A nanobody against a bacterial response regulator

Our starting design is a nanobody seated against the helices and a neighbouring strand of a response regulator from the Bacteroidota/Chlorobiota group.

Target: MSKAKILIVEDDNMLCTVFEMFLEELGYEHCGTVASGEDALTHLENKQPNLILMDIHLKGKIDGIETAKLILEKYNIPIIYISGDSDVNTAIRAVLKNTYGFMTKPVYKDSLELNIEFALHKHNLINN

Starting nanobody: QVQLVESGGGLVQAGGSLRLSCAASGSIDDNYIMGWYRQAPGKQRELVAAIDSEGYIYYADSVKGRFTLSRDNAKNTVYLQMNSLKPEDTAVYYCNVNVGRDYWGQGTQVTVSS

The predicted pose of the binder on its target:
Amino acid sequence: MSKAKILIVEDDNMLCTVFEMFLEELGYEHCGTVASGEDALTHLENKQPNLILMDIHLKGKIDGIETAKLILEKYNIPIIYISGDSDVNTAIRAVLKNTYGFMTKPVYKDSLELNIEFALHKHNLINN
Amino acid sequence: QVQLVESGGGLVQAGGSLRLSCAASGSIDDNYIMGWYRQAPGKQRELVAAIDSEGYIYYADSVKGRFTLSRDNAKNTVYLQMNSLKPEDTAVYYCNVNVGRDYWGQGTQVTVSS
Repeated sequence: MSKAKILIVEDDNMLCTVFEMFLEELGYEHCGTVASGEDALTHLENKQPNLILMDIHLKGKIDGIETAKLILEKYNIPIIYISGDSDVNTAIRAVLKNTYGFMTKPVYKDSLELNIEFALHKHNLINN
Repeated sequence: QVQLVESGGGLVQAGGSLRLSCAASGSIDDNYIMGWYRQAPGKQRELVAAIDSEGYIYYADSVKGRFTLSRDNAKNTVYLQMNSLKPEDTAVYYCNVNVGRDYWGQGTQVTVSS
């Protein structure tokens, strides 16, 4: 039985592999993996996930925060943000206030499950 | 910079009840998820129940209807009321607070005898 469809937006190949393994082990459907905000926007034109895992720091012209803002202008999809320790600061937290979740690297499988399940539950309650 | 103090574990007969509490000290951001995991011997740690800063609550299917999570905002404390306990609920229960990074309690043992 498949669970929700998850899009991964992450430019670190090793981390992408780990996330893909975790999604398979947890029973989620892998919607895709893209390495840039630009590619994420293009992906969404073709296939919409139920949830997005978004690295805050992305290579390319736009970072994960700006990518998320552009996505949310057009789509109603919960986004969970992923950052390194040095990325957590007051400004980033202010932008992420009242979002569907935030995880600090390294990301463990049970933490990923918590954040995904909670985000999907919250999104469903808000949008019934 | 967040410290978690768990209490309320112990030994109980099947069908009984326990109430766990987890008090968080230190500065907690407005955007948090706080809740409970458990880990039985030889098994992976699993999410039991969690509540966010806005009051939305999640329960794992295995405990839904038997466990109730509540929160005292004034004391930054969450409670897990565990009713109709079964031997398979035997585990170390861990409090967790996620504020971008995870903080974990030391765990409290819950043992349910048949």

The binder's CDR2 loop gathers around target F118 and K122, CDR3 reaches target T104 and S111, and the framework meets target D110 and L114. Numbering is sequential along each chain. All structures and binding changes here are computed predictions, not observations. Replacements are always in the binder, and each mutant is compared with its parent, the best design so far, called the template.

Problem. We change I to V at position 33, E to K at 54 and Y to F at 58. I33 and Y58 touch target F118, and E54 pairs with target K122. Does predicted affinity rise or fall?

Solution. It falls, and no reliable pose emerges. Lysine probably repels target K122, though the other replacements may contribute.

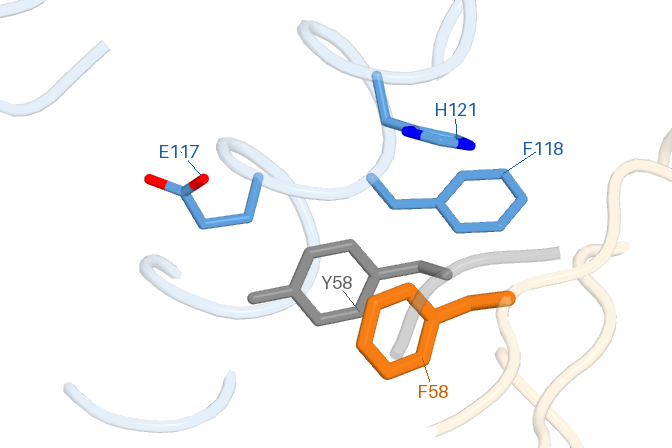
Y to F at position 58 near target F118 and H121, with the old side chain gray, the new orange and the target blue. Each close-up shows one of several predicted models, with close polar atoms joined by dashes; some don't hold up in repeat predictions, and the text doesn't count them.

Problem. Take D to V at position 52, E to D at 54 and Y to Q at 56. Both original acids pair with target K122, while Y56 covers target F118, K122, L125 and I126. Is modelled binding better or worse?

Solution. Worse, with placement uncertain. Removing a charge and an aromatic ring plausibly undermines this patch.

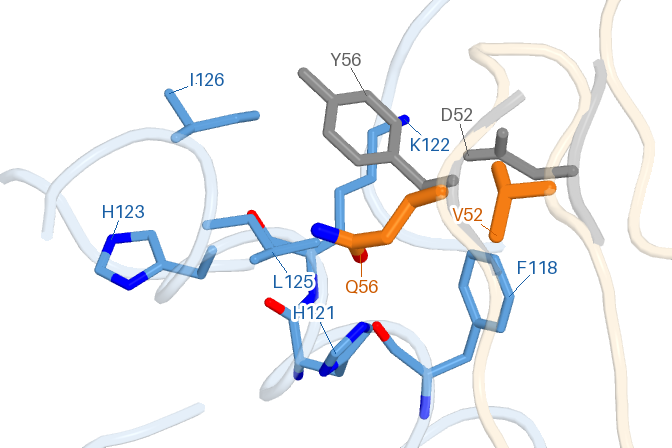
Binder V52 and Q56, overlaid on the template's pose, near target F118 and K122.

Problem. V99 and G100 hydrogen-bond through their backbones to target R93 and T104, respectively. Does V to D at position 99, with G to D at 100, disrupt predicted association?

Solution. Yes, and the pose is unresolved. Perhaps the loop needs glycine's flexibility, or tolerates adjacent acids poorly.

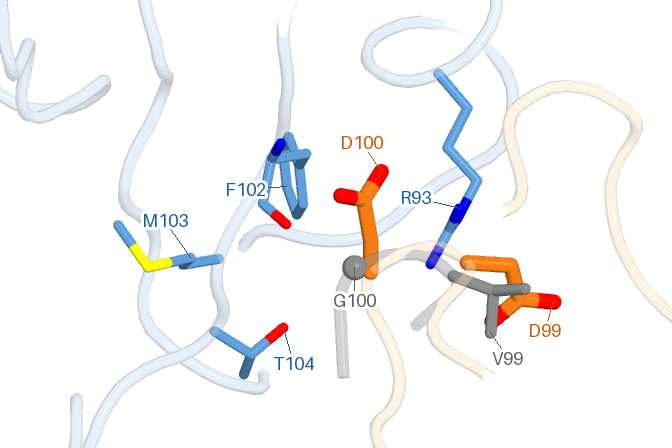
Binder D99 and D100, overlaid on the template's pose, near target R93 and T104.

Problem. Consider G to Q at position 100 and D to Y at 102, whose original residues bond to target T104 and S111, respectively. Should we expect to keep, gain or lose binding?

Solution. A loss is likely. No dependable pose appears, and the larger side chains may crowd CDR3.

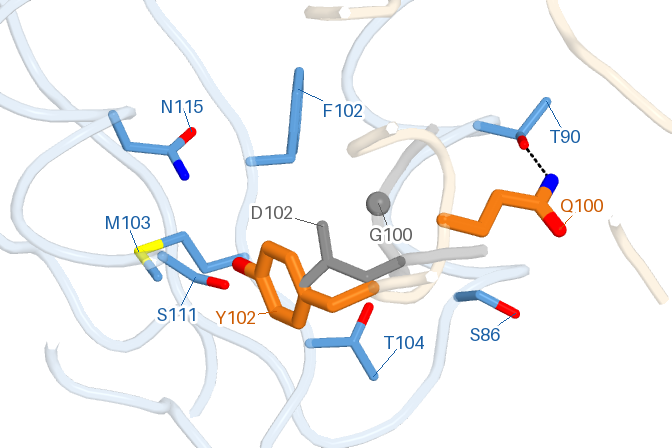
Replacements Q100 and Y102 near target T104 and S111.

Problem. We change D to F at position 30, E to T at 54 and G to Q at 100. D30 has no lasting partner, E54 meets target K122, and G100 meets target T104. Is predicted affinity gained or lost?

Solution. It is lost, with no clear placement. Giving up the salt bridge or the glycine could account for it.

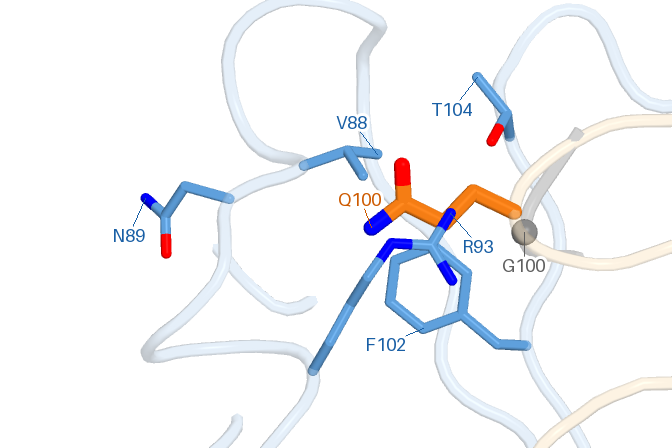
Binder Q100, overlaid on the template's pose, near target R93 and T104.

Problem. N98 grazes target F102 and N115, while G100 bonds to target T104. Does N to V at position 98, with G to L at 100, leave modelled binding better or worse?

Solution. Worse, without a settled pose. Greasy side chains may suit this hydrogen-bonded stretch poorly.

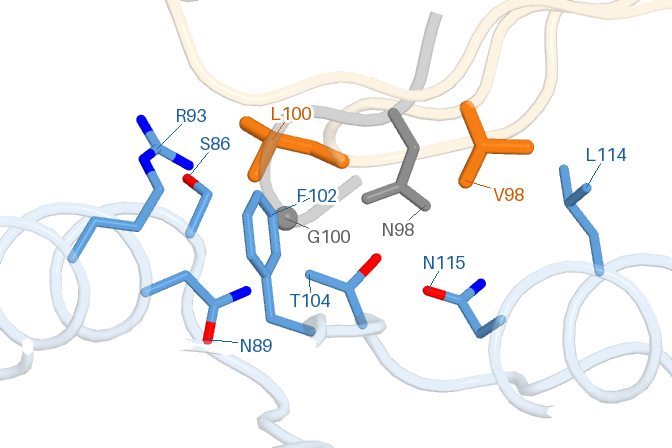
Replacements V98 and L100 near target F102, T104 and N115.

Problem. Take D to N at position 29, N to D at 31 and Y to D at 56. D29 pairs with target R93, N31 brushes it, and Y56 lies against target F118. Is predicted association disrupted?

Solution. Yes, and no arrangement is convincing. Losing both a charge pair and aromatic packing is a plausible cause.

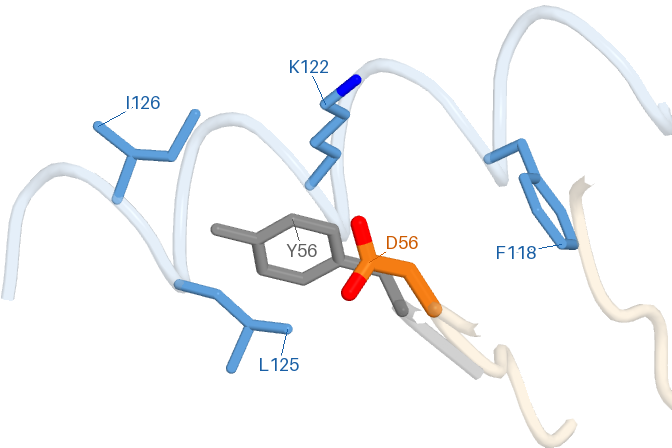
Y to D at position 56 near target F118, K122, L125 and I126.

Problem. Consider Y to H at position 56 and Y to N at 58. Both tyrosines touch target F118, and Y58 also meets target H121. Would you expect binding to hold, grow or weaken?

Solution. It is predicted to weaken, leaving the pose in doubt. Smaller polar residues probably cover this helix less well.

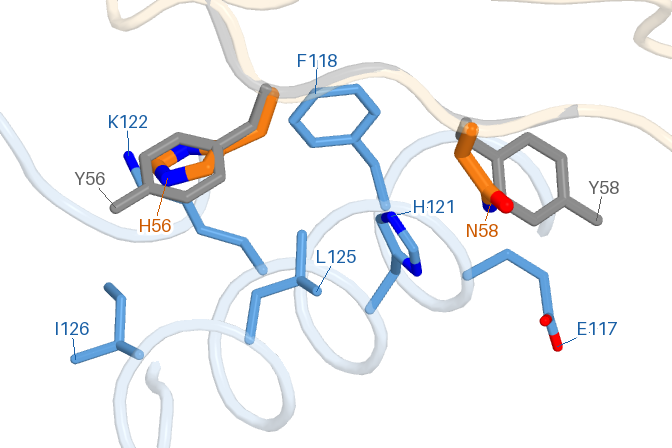
Binder H56 and N58, overlaid on the template's pose, near target F118 and H121.

Problem. We change V to D at position 99 and R to G at 101. V99's backbone bonds to target R93, and R101 skims target T104. Does the mutant gain or lose predicted affinity?

Solution. It gains, and becomes the template. D99 only brushes target R93, and G101 target T104, so contacts do not explain the gain. A more negative, more flexible loop may help.

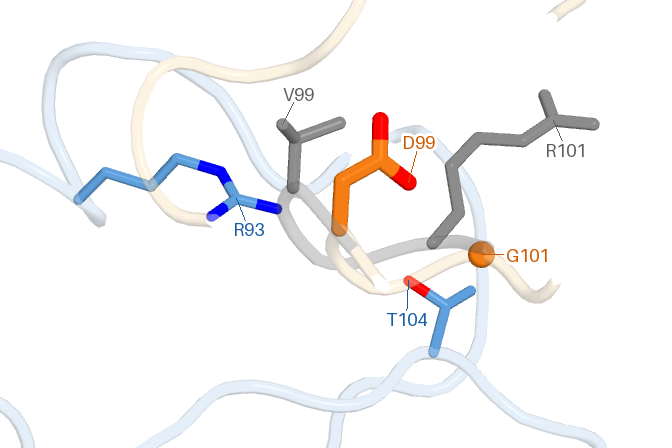
Replacements D99 and G101 near target R93 and T104.

Problem. Take D to N at position 30 and N to S at 98. D30 lacks a steady contact, and N98 lightly touches target F102, S111, L114 and N115. Is modelled binding better or worse?

Solution. Better, so both replacements join the template. S98 hydrogen-bonds to target N115, while N30 remains unengaged. The shorter serine may fit more neatly, although its effect is not isolated.

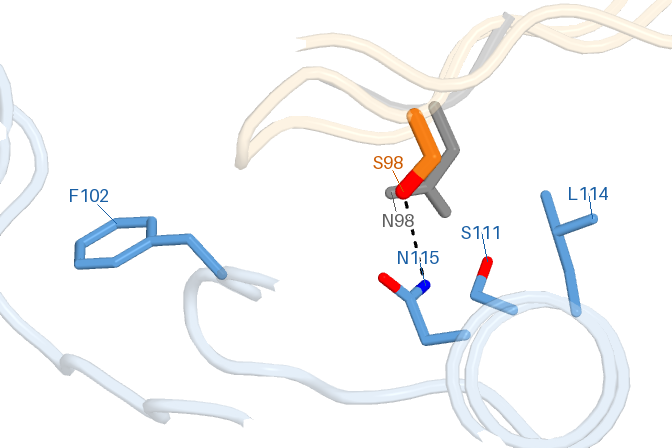
N to S at position 98 near target S111 and N115.

Problem. D52 and Y56 both contact target F118 and K122. Does D to G at position 52, with Y to R at 56, disrupt predicted association?

Solution. Yes, severely, and no trustworthy pose remains. The mutant removes an acid and adds a positive charge beside target K122, probably sacrificing packing too.

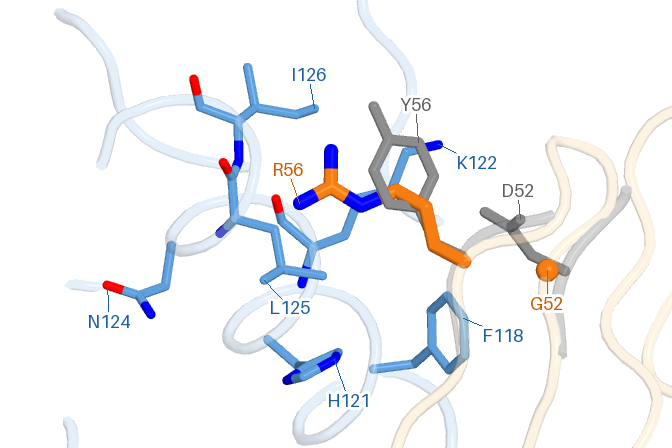
Binder G52 and R56, overlaid on the template's pose, near target F118 and K122.

Problem. Consider Y to E at position 32, I to A at 57 and D to E at 102. Y32 has no stable partner, I57's backbone bonds to target H121, and D102 bonds to target S111. Should we expect binding to be kept, gained or lost?

Solution. Likely lost. E32 stays free, A57 keeps the backbone bond, and E102 rests against target Y108. Binder D29, Y37 and G100 lose their polar links to target R93, D110 and T104, respectively, which may explain the decline.

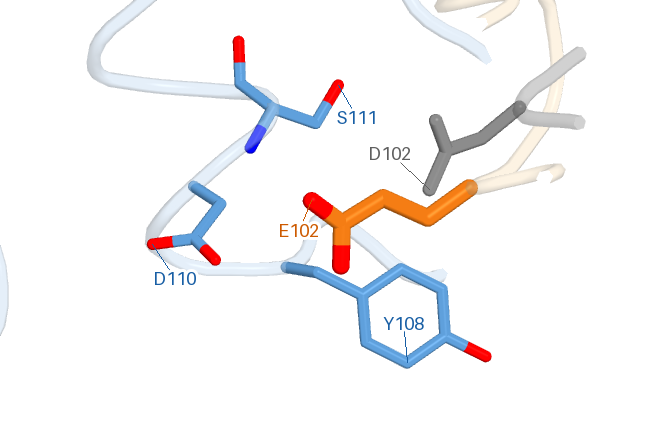
D to E at position 102 near target Y108, D110 and S111.

Problem. We change I to Y at position 51 and G to N at 100. I51 hardly reaches target F118, and G100's backbone bonds to target T104. Does predicted affinity rise or fall?

Solution. It falls sharply, with no credible placement. Glycine's loss is again a suspect, but a bulky tyrosine could also distort CDR2.

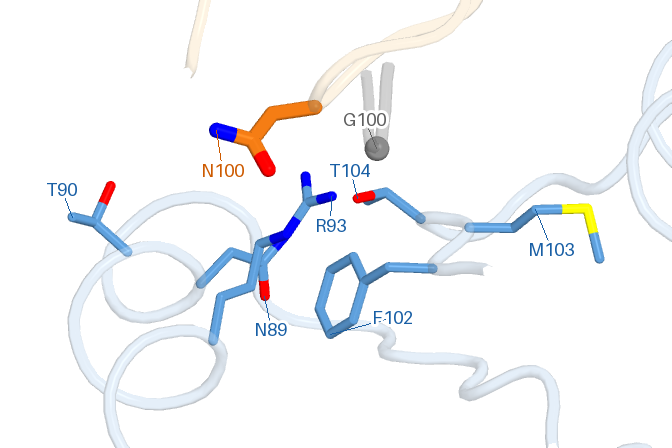
Binder N100, overlaid on the template's pose, near target F102 and T104.

Problem. Take Y to D at position 56 and S to R at 98. Y56 covers the patch around target F118, and S98 bonds to target N115. Is computed binding better or worse?

Solution. Far worse, and the pose is undetermined. Aspartate presumably cannot supply the ring's packing, and arginine may overfill serine's space.

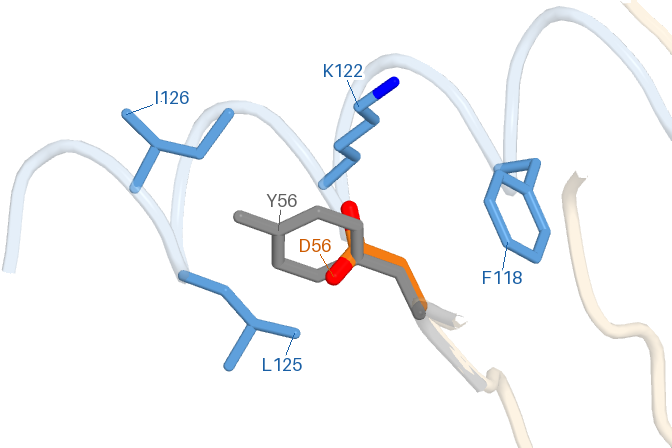
Binder D56, overlaid on the template's pose, near target F118 and I126.

Problem. Now try Y to F at position 56, S to D at 98 and G to S at 101. The original residues meet target F118, N115 and, faintly, T104, respectively. Is predicted association disrupted?

Solution. Yes, greatly, with no firm pose to interpret. Phenylalanine keeps the ring, so the cost may lie in the missing hydroxyl or in CDR3.

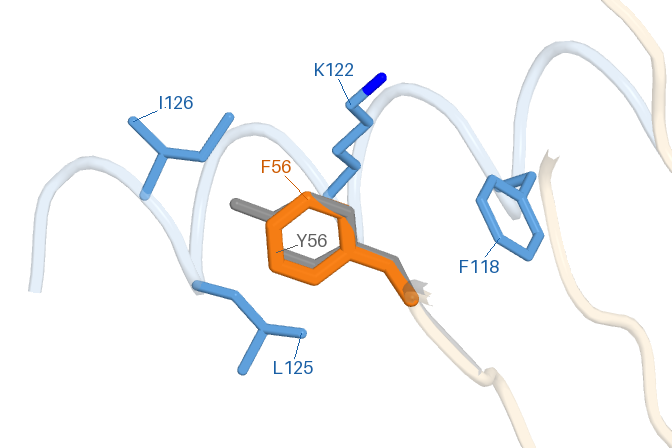
Binder F56, overlaid on the template's pose, near target F118 and K122.

Problem. Consider Y to E at position 32, A to V at 50 and D to E at 102. Y32 makes no steady contact, A50 touches target F118, and D102 bonds to target S111. Do you expect to keep, gain or lose binding?

Solution. A gain is predicted, and this mutant becomes the template. V50 rests on target F118, E102 lies against target D110 and S111 and bonds to the latter's backbone, and E32 stays free. The pose shifts: binder D29 bonds to target S86, binder N31 meets target F102, and binder E54 takes over from D29 in pairing with target R93. Framework Y37 and R45 lose their bonds to target D110. Since E32 and E102 fare worse alongside A57, the difference probably lies in valine's extra bulk, in keeping I57, or in both.

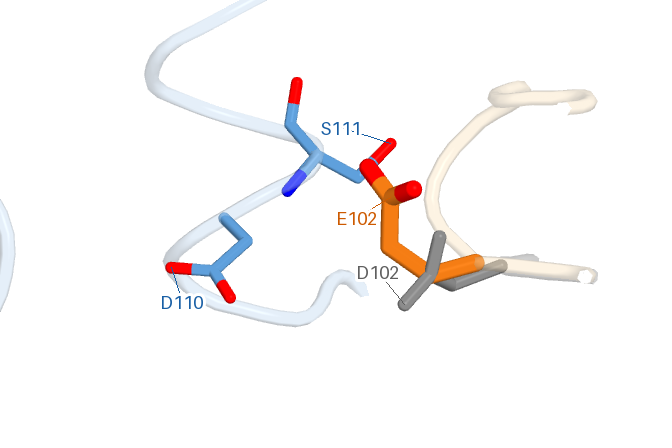
D to E at position 102 near target D110 and S111, with the old binder overlaid on the new pose.

This mutant is the best design overall, carrying N30, E32, V50, S98, D99, G101 and E102. Its predicted binding is far better than the starting design's, although confidence in its interface is only moderate.

Final nanobody: QVQLVESGGGLVQAGGSLRLSCAASGSIDNNEIMGWYRQAPGKQRELVAVIDSEGYIYYADSVKGRFTLSRDNAKNTVYLQMNSLKPEDTAVYYCNVSDGGEYWGQGTQVTVSS

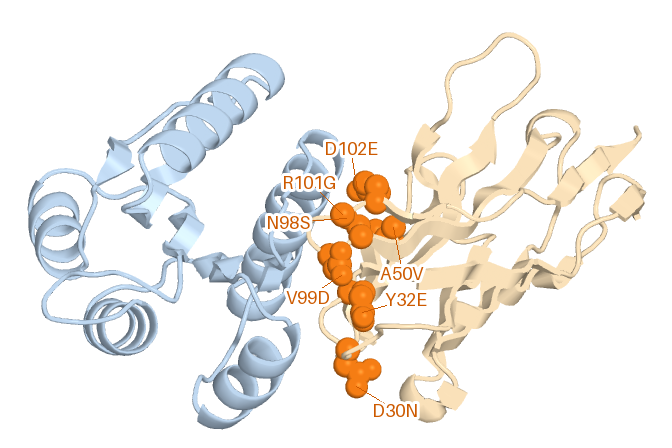
The final complex, with the target pale blue, the binder pale orange and the replaced side chains as orange spheres.

What, then, does this target want? The predictions favor hydrophobic cover for target F118, supplied by binder I33 and V50 and the rings of Y56 and Y58. They favor acids at binder positions 52 and 54 facing target K122, with E54 also reaching target R93. In CDR3 they favor a small polar S98, bonding to target S111 and N115, followed by acids flanking the glycines at 100 and 101. The backbone of that stretch bonds to target T104, Y108 and S111.

The predictions discourage replacing binder Y56 or G100, removing the CDR2 acids, placing positive charge near target K122, or putting a large or charged residue at binder position 98. Because every mutant combines replacements, these preferences for single positions remain inferences.